Nanobody design against a DUF3310 domain-containing protein

The nanobody covers a mostly helical surface of its target, a DUF3310 domain-containing protein, where aromatic side chains lie beside acidic ones. All structures and effects on binding described here are computed predictions, not laboratory measurements.

Target sequence: MTSSPDYKYNEGALIKELQSYIDSTYGEHYSQNKYQATEFIIDGGHGEGFCIGNILKYAQRYGKKDGYNRKDLLKVLHYAIIALHVHDLREYEKEQFDLFCS

Starting nanobody: QVQLQESGGGLVQAGGSLRLSCAASGRTFGIFAMGWFRQAPGTEREFVAAIKESDGGTYYADSVKGRFTISIDKAKNTVYLQMNSLKPEDTAVYYCAALQRLGPYEPEVYWGQGTQVTVSS

A model of the two together, with the target as the first chain:
Amino acid sequence: MTSSPDYKYNEGALIKELQSYIDSTYGEHYSQNKYQATEFIIDGGHGEGFCIGNILKYAQRYGKKDGYNRKDLLKVLHYAIIALHVHDLREYEKEQFDLFCS
Amino acid sequence: QVQLQESGGGLVQAGGSLRLSCAASGRTFGIFAMGWFRQAPGTEREFVAAIKESDGGTYYADSVKGRFTISIDKAKNTVYLQMNSLKPEDTAVYYCAALQRLGPYEPEVYWGQGTQVTVSS
Repeated sequence: MTSSPDYKYNEGALIKELQSYIDSTYGEHYSQNKYQATEFIIDGGHGEGFCIGNILKYAQRYGKKDGYNRKDLLKVLHYAIIALHVHDLREYEKEQFDLFCS
Repeated sequence: QVQLQESGGGLVQAGGSLRLSCAASGRTFGIFAMGWFRQAPGTEREFVAAIKESDGGTYYADSVKGRFTISIDKAKNTVYLQMNSLKPEDTAVYYCAALQRLGPYEPEVYWGQGTQVTVSS
């Protein structure tokens, strides 16, 4: 018995590709500088602006100077995942702030 | 670890003013809120005021609203509590506190040693 829906837009395969792409960025960008900088941006309270800014950057690039570059869409998706992480952290910290003030 | 040092407490007449300071030092990265609490003898520690690091938003206990003002000097890692129109019921030990993220979903609260404020009638 299948546990997956019958995807209309190849979502299952595309999600696996996104996973592989993200994993590969750790190999390319697993330097102390790049991910450390992202962590500092998030910890400094600028994570939402950073993520949304990059989403806008790569969405705006798609179909422009270099044509319809598939990697620009993968970057949009990657930053959207990081934005979800930042969103969840913000919600948790709102609760922690409320407890701090009680 | 973050270390919090309060100063500015003392004896003051009712209706007077005091300004408390709290200097944060050591591992200050990740602090996302700072605040003031107080404890009078025979009572539980109570919230007085807090300030969010992200947007500078302030929050006050009803008993001090309009009389106390919290502020922060980010360059000095110092939070202040301006206390005006002091009343004898404001007499307490005042504690500085910092709410710090140590990692995702890992908050900790750190406390100063406290400074005595005594308001005489």

Numbering runs sequentially along each chain, without an antibody scheme. Swaps are always in the binder, and the residues they touch belong to the target. Each candidate is built on and compared with the reference, the best design so far.

The first candidate is A33S/R101K/Y105D/V109G. A33 rests against target F97 and F100, R101 hydrogen-bonds to the D43 backbone and pairs with E93, Y105 touches D88, L89 and Y92, and V109 meets F100. Predicted binding is much weaker, with no reliable pose. Lost nonpolar surface and a new acid near target D88 may both contribute.

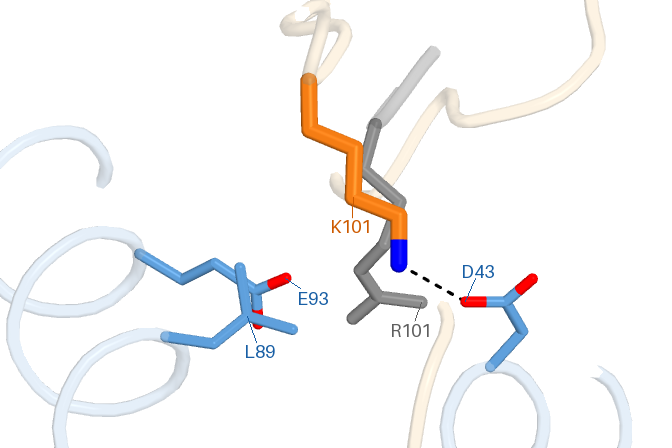
R101K with target D43, L89 and E93, showing the old side chain in gray, the new in orange and target residues in blue. These views use one predicted model apiece and draw its polar contacts as dashes; a bond that most other predictions lack is treated as absent in the text.

In F29N/F32R/A33V/Y105R, the outgoing F29 lies on target F40 and D43 and F32 on E93, while A33 and Y105 change again. This is predicted to impair binding severely, and the placement becomes uncertain. Replacing three aromatic rings with polar groups probably sacrifices too much packing.

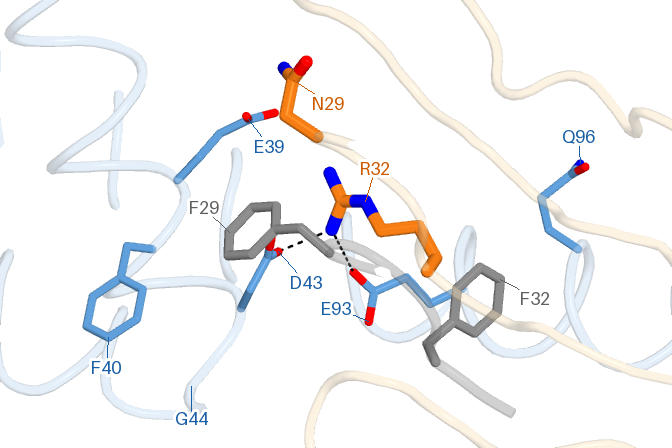
F32R and F29N with target E39, F40, D43, G44, E93 and Q96.

F29M/A50M/K52L/L99W pairs another change at F29 with swaps at A50, which contacts target F97 and F100, K52, on F97, and L99, on Q96 and F100. Predicted binding falls sharply, and no convincing complex forms. Methionine at 50 and tryptophan at 99 may overcrowd the target's rings.

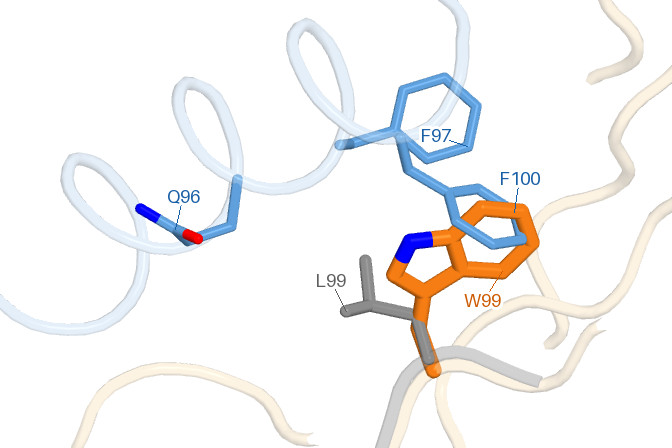
L99W, overlaid on the earlier design's pose, with target Q96, F97 and F100.

A33K/L99I/R101K/Y105K alters two neighbours of target F100, the partner of E93 and the tyrosine on Y92. The result is far weaker predicted binding, without a dependable pose. Burying a long, charged lysine at 33 is a plausible cause.

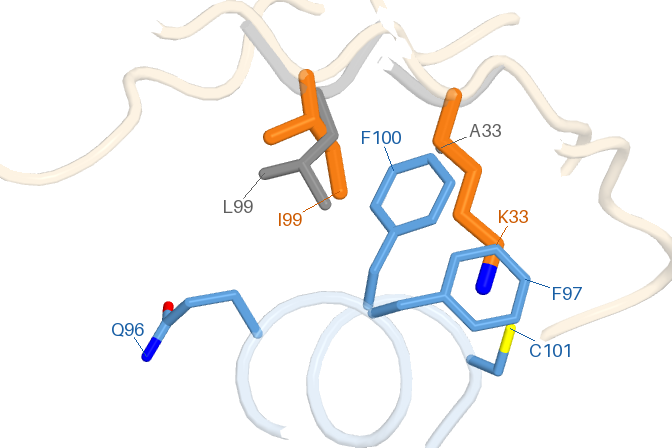
A33K and L99I, overlaid on the earlier design's pose, with target Q96, F97, F100 and C101.

M34L/R101L/P107V replaces M34, which grazes target F100, R101, which bridges D43 and E93, and P107, which sits on Y92 and Q96. Predicted binding is weaker. L34 and V107 keep the old contacts, but L101 only leans on Y92 and E93, and binder V109 leaves F100. The missing salt bridge and hydrogen bond likely matter.

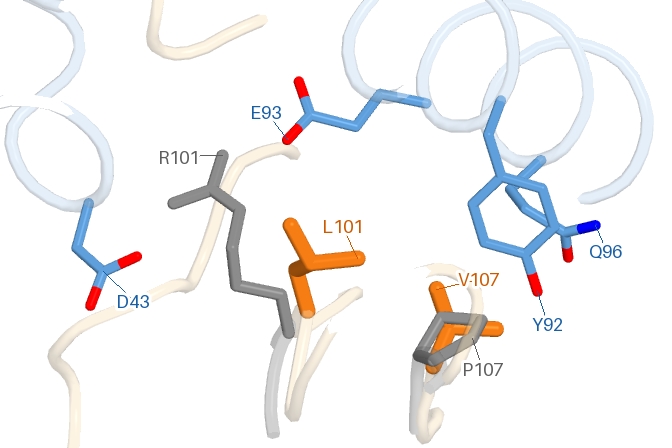
R101L and P107V with target D43, Y92, E93 and Q96.

Next comes M34L/K52R/E53R/S54R, still on the starting design. M34 skims target F100 and K52 lies on F97, while E53 and S54 have no lasting partner. The swaps are predicted to improve binding, and this candidate becomes the reference. R52 stays on F97, R53 hydrogen-bonds to the D43 backbone, and R54 reaches G45 and R90, despite the latter's like charge. Binder R101 gains a salt bridge to D43. Added positive charge probably suits this acidic patch, though no single swap can be credited.

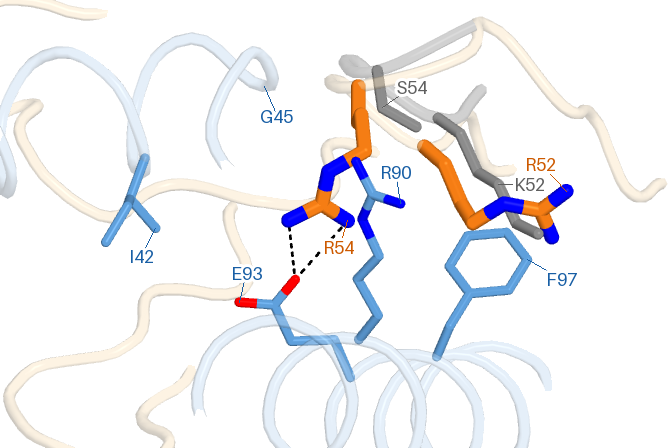
S54R and K52R with target I42, G45, R90, E93 and F97.

G35D/L99F/P107E changes G35, at the fringe of target F100, along with L99 on Q96 and F100 and P107 on Y92 and Q96. Predicted binding is much weaker, and the pose is unresolved. An acid and a larger ring may fit poorly beside F100.

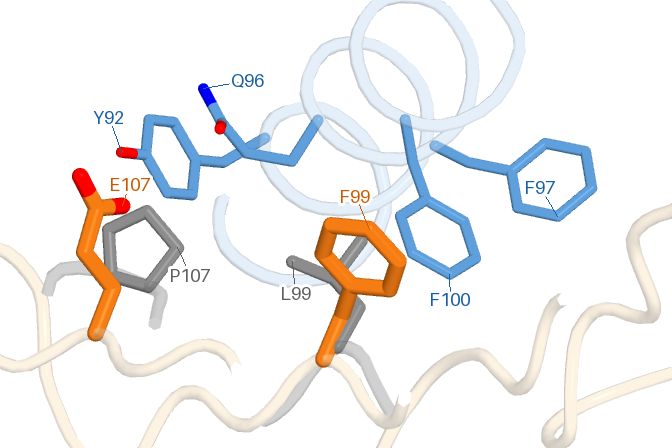
P107E and L99F, overlaid on the earlier design's pose, with target Y92, Q96, F97 and F100.

In R52K/L99E/G103S/Y105R, R52 starts on target F97, L99 on Q96 and F100, and G103 without a partner. Y105 now lies on Y92 and bonds to it through its backbone. This combination is predicted to impair binding. The old contacts at these positions persist and R105 pairs with D88, but binder R101 loses its D43 bridge and V109 loses F100. Glutamate is probably a poor neighbour for that nonpolar ring.

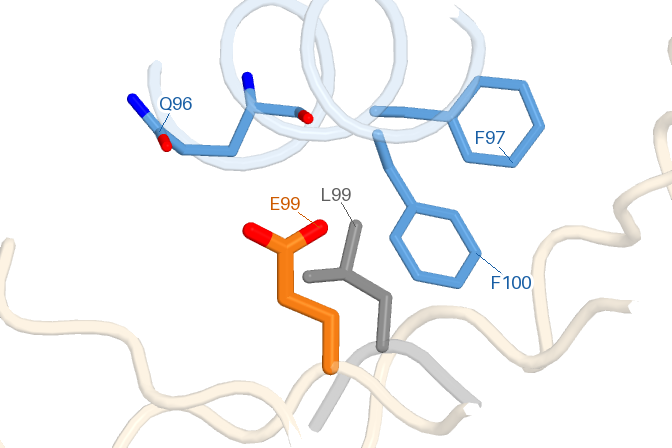
L99E with target Q96, F97 and F100.

G103S/Y105K/P107T changes the free glycine and two residues resting on target Y92. Predicted binding is about the same, so the reference stays. K105 keeps the backbone hydrogen bond but not the packing, and T107 adds hydrogen bonds to Y92. Losses elsewhere, including binder A33 on target F100 and the R101 bridge to D43, may cancel the gain.

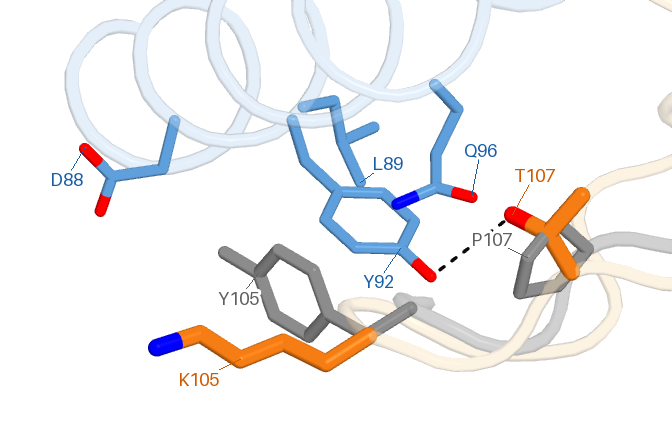
P107T and Y105K with target D88, L89, Y92 and Q96.

L34I/R52K/R53K/R101A replaces L34 near target F100, R52 on F97, R53 on the D43 backbone, and R101, which pairs with D43 and E93 and touches L89. Weaker binding is predicted. K53 and binder R54 form salt bridges with D43, but A101 holds nothing. As with leucine at 101, losing the E93 pairing is a likely cost.

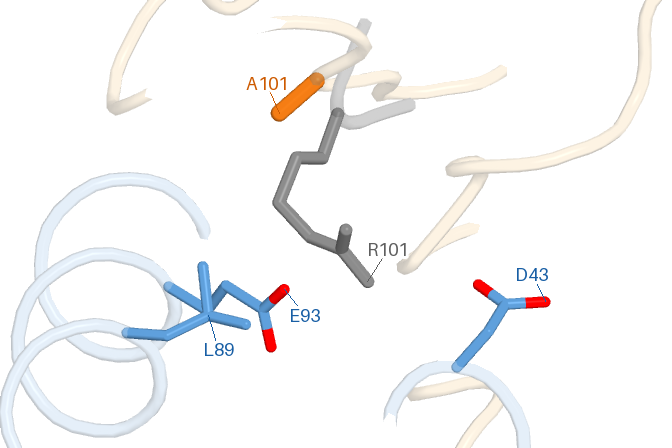
R101A with target D43, L89 and E93.

In G30N/L34Y/A50R, G30 makes a backbone hydrogen bond to target D43, L34 grazes F100, and A50 fits against F97 and F100. Predicted binding drops steeply, leaving no trustworthy pose. Arginine, like methionine before it, may be too long for position 50.

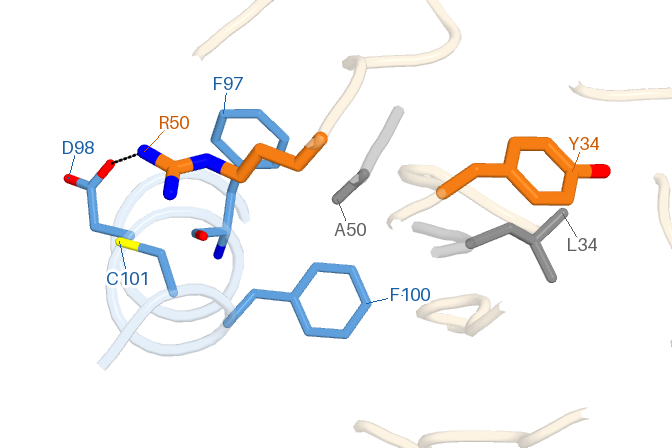
A50R and L34Y with target F97, D98, F100 and C101.

R54F/G57I/P104I replaces R54, against target G45 and R90, G57, just brushing F97, and P104, on H85. Predicted binding is essentially unchanged, and the swaps are not kept. F54 lies on R90 and K94, while both isoleucines retain the old contacts. Relief of the repulsion with R90 may offset binder R101 losing its D43 bridge.

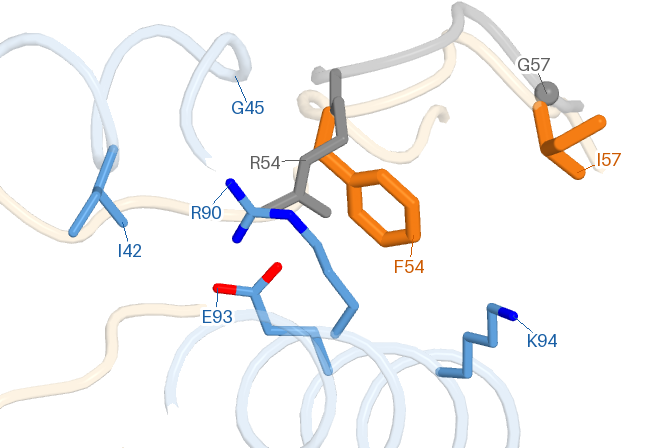
R54F and G57I with target I42, G45, R90, E93 and K94.

G30D/R52Q/L99Q alters the glycine bonded to target D43, the arginine on F97 and the leucine on Q96 and F100. Predicted binding weakens. Q52 stays on F97 and Q99 bonds to the Q96 backbone, but D30 touches D43 without the hydrogen bond. Binder F29 also loses E39, and V109 loses F100. Placing acid against acid is probably unfavorable.

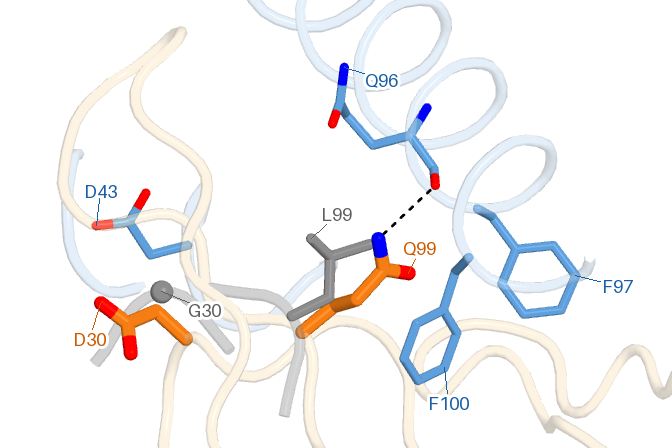
L99Q and G30D with target D43, Q96, F97 and F100.

For P104N/E106Y/V109P, the old contacts are P104 on target H85, E106 lightly on Y92, and V109 on F100. These swaps are predicted to impair binding. Y106 gains packing on Y92 and E93, but N104 hardly reaches H85 and P109 has no steady partner. Binder F29, G30 and R54 also lose contacts, suggesting that reshaping CDR3 shifts the whole nanobody.

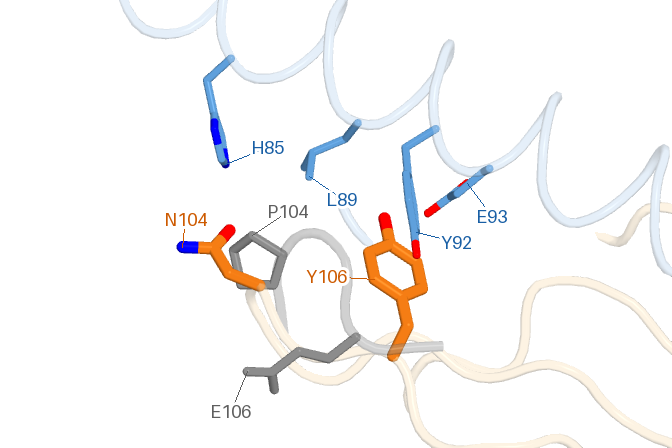
E106Y and P104N with target H85, L89, Y92 and E93.

A33L/G35S/L99T/P107T changes three residues around target F100 and the proline on Y92 and Q96. Predicted binding is far weaker, with no settled placement. T107 appeared earlier without an overall penalty, so disruption around F100 is the likelier cause.

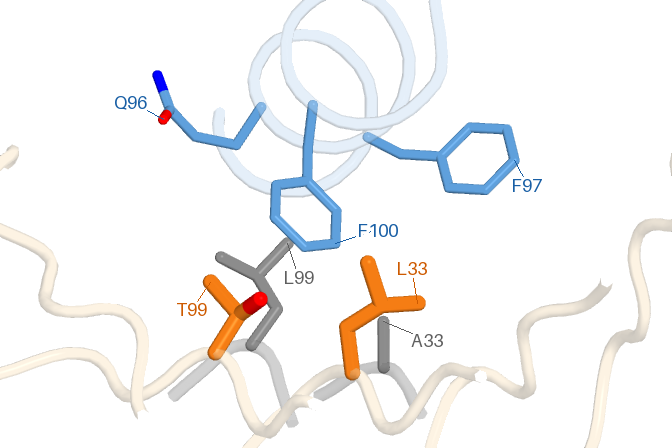
A33L and L99T with target Q96, F97 and F100.

In F29P/F32Q/L99Y, F29 covers target E39, F40 and D43, F32 covers E93 and Q96, and L99 meets Q96 and F100. A large loss of binding is predicted, and the pose is unclear. CDR1 gives up both rings, and tyrosine may be too bulky at 99.

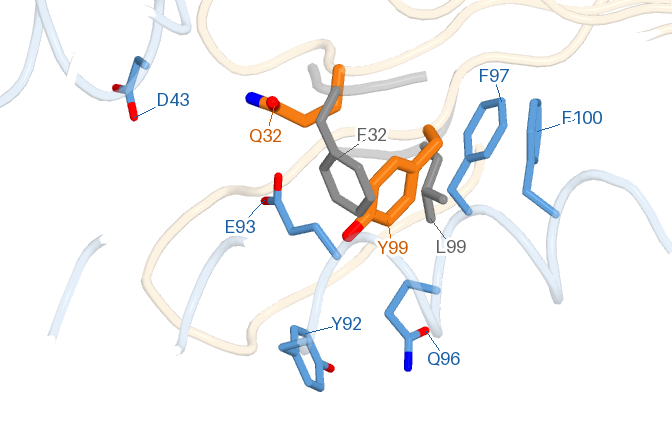
L99Y and F32Q with target D43, Y92, E93, Q96, F97 and F100.

R52E/R54D/L99F/Y105M replaces the arginines on target F97 and on G45 and R90, the leucine on F100 and the tyrosine on Y92. This is predicted to impair binding greatly, with no credible complex. Acidic D43 and E93 may repel the new acids, and position 99 again carries a ring.

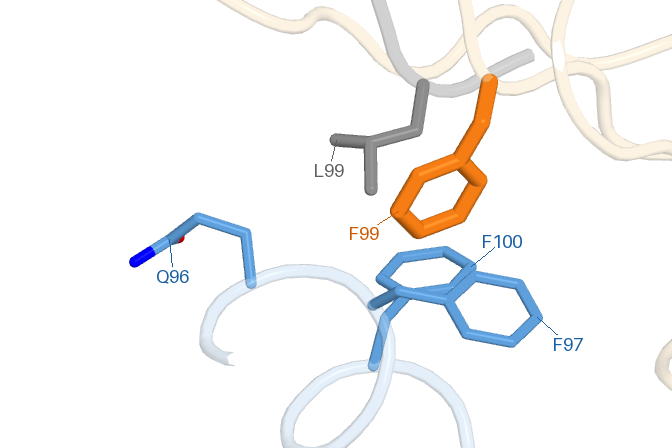
L99F with target Q96, F97 and F100.

D55S/Y105K/P107T changes D55, which has no steady contact, Y105 on target Y92, and P107 on Y92 and Q96. Predicted binding is stronger, making this the new reference. S55 remains free, K105 keeps its packing and backbone bond, and T107 hydrogen-bonds to Y92. Binder R54 moves from R90 to D43 and R52 gains K94, although R101 loses its D43 bridge. Y105K/P107T was neutral alongside G103S, so removing the CDR2 acid may help, but that comparison also differs at 103.

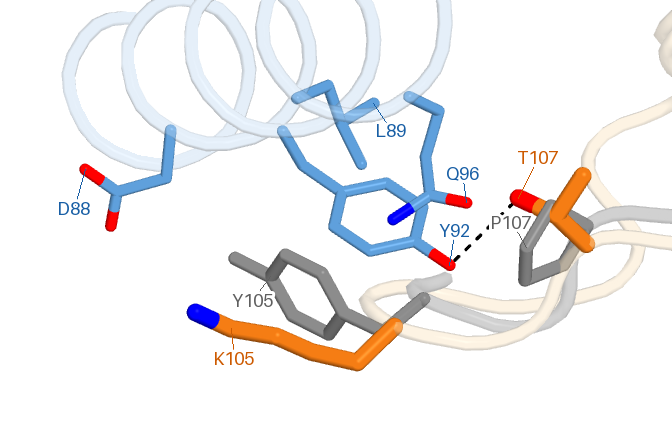
P107T and Y105K with target D88, L89, Y92 and Q96.

The best design overall carries M34L/K52R/E53R/S54R/D55S/Y105K/P107T. Its predicted binding is much stronger than the starting design's, and its modelled interface is moderately confident.

Final nanobody: QVQLQESGGGLVQAGGSLRLSCAASGRTFGIFALGWFRQAPGTEREFVAAIRRRSGGTYYADSVKGRFTISIDKAKNTVYLQMNSLKPEDTAVYYCAALQRLGPKETEVYWGQGTQVTVSS

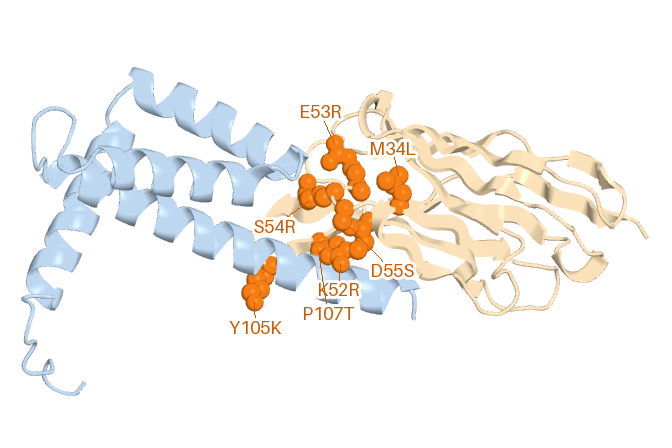
The final complex, with the target pale blue, the binder pale orange and side chains that differ from the start as orange spheres.

The predictions favor a close nonpolar fit around target F97 and F100: small alanines at binder 33, 50 and 97, leucine at 99, and aromatic F37, F47 and Y59 flanking this region and target C101. Binder F29 and F32 supply broad packing, and G30 offers a backbone bond to target D43. Acidic D43 and E93 suit positive partners, supplied by binder R53, R54 and R101, although 54 also tolerates phenylalanine. Target Y92 takes hydrogen bonds from the backbone of binder 105 to 107 and from the threonine side chain at 107.

The predictions argue against enlarging binder 33 or 50, replacing F29, F32, L99 or R101, and adding acids near target D43 or E93. Because swaps always came in groups, these preferences are inferences rather than isolated effects.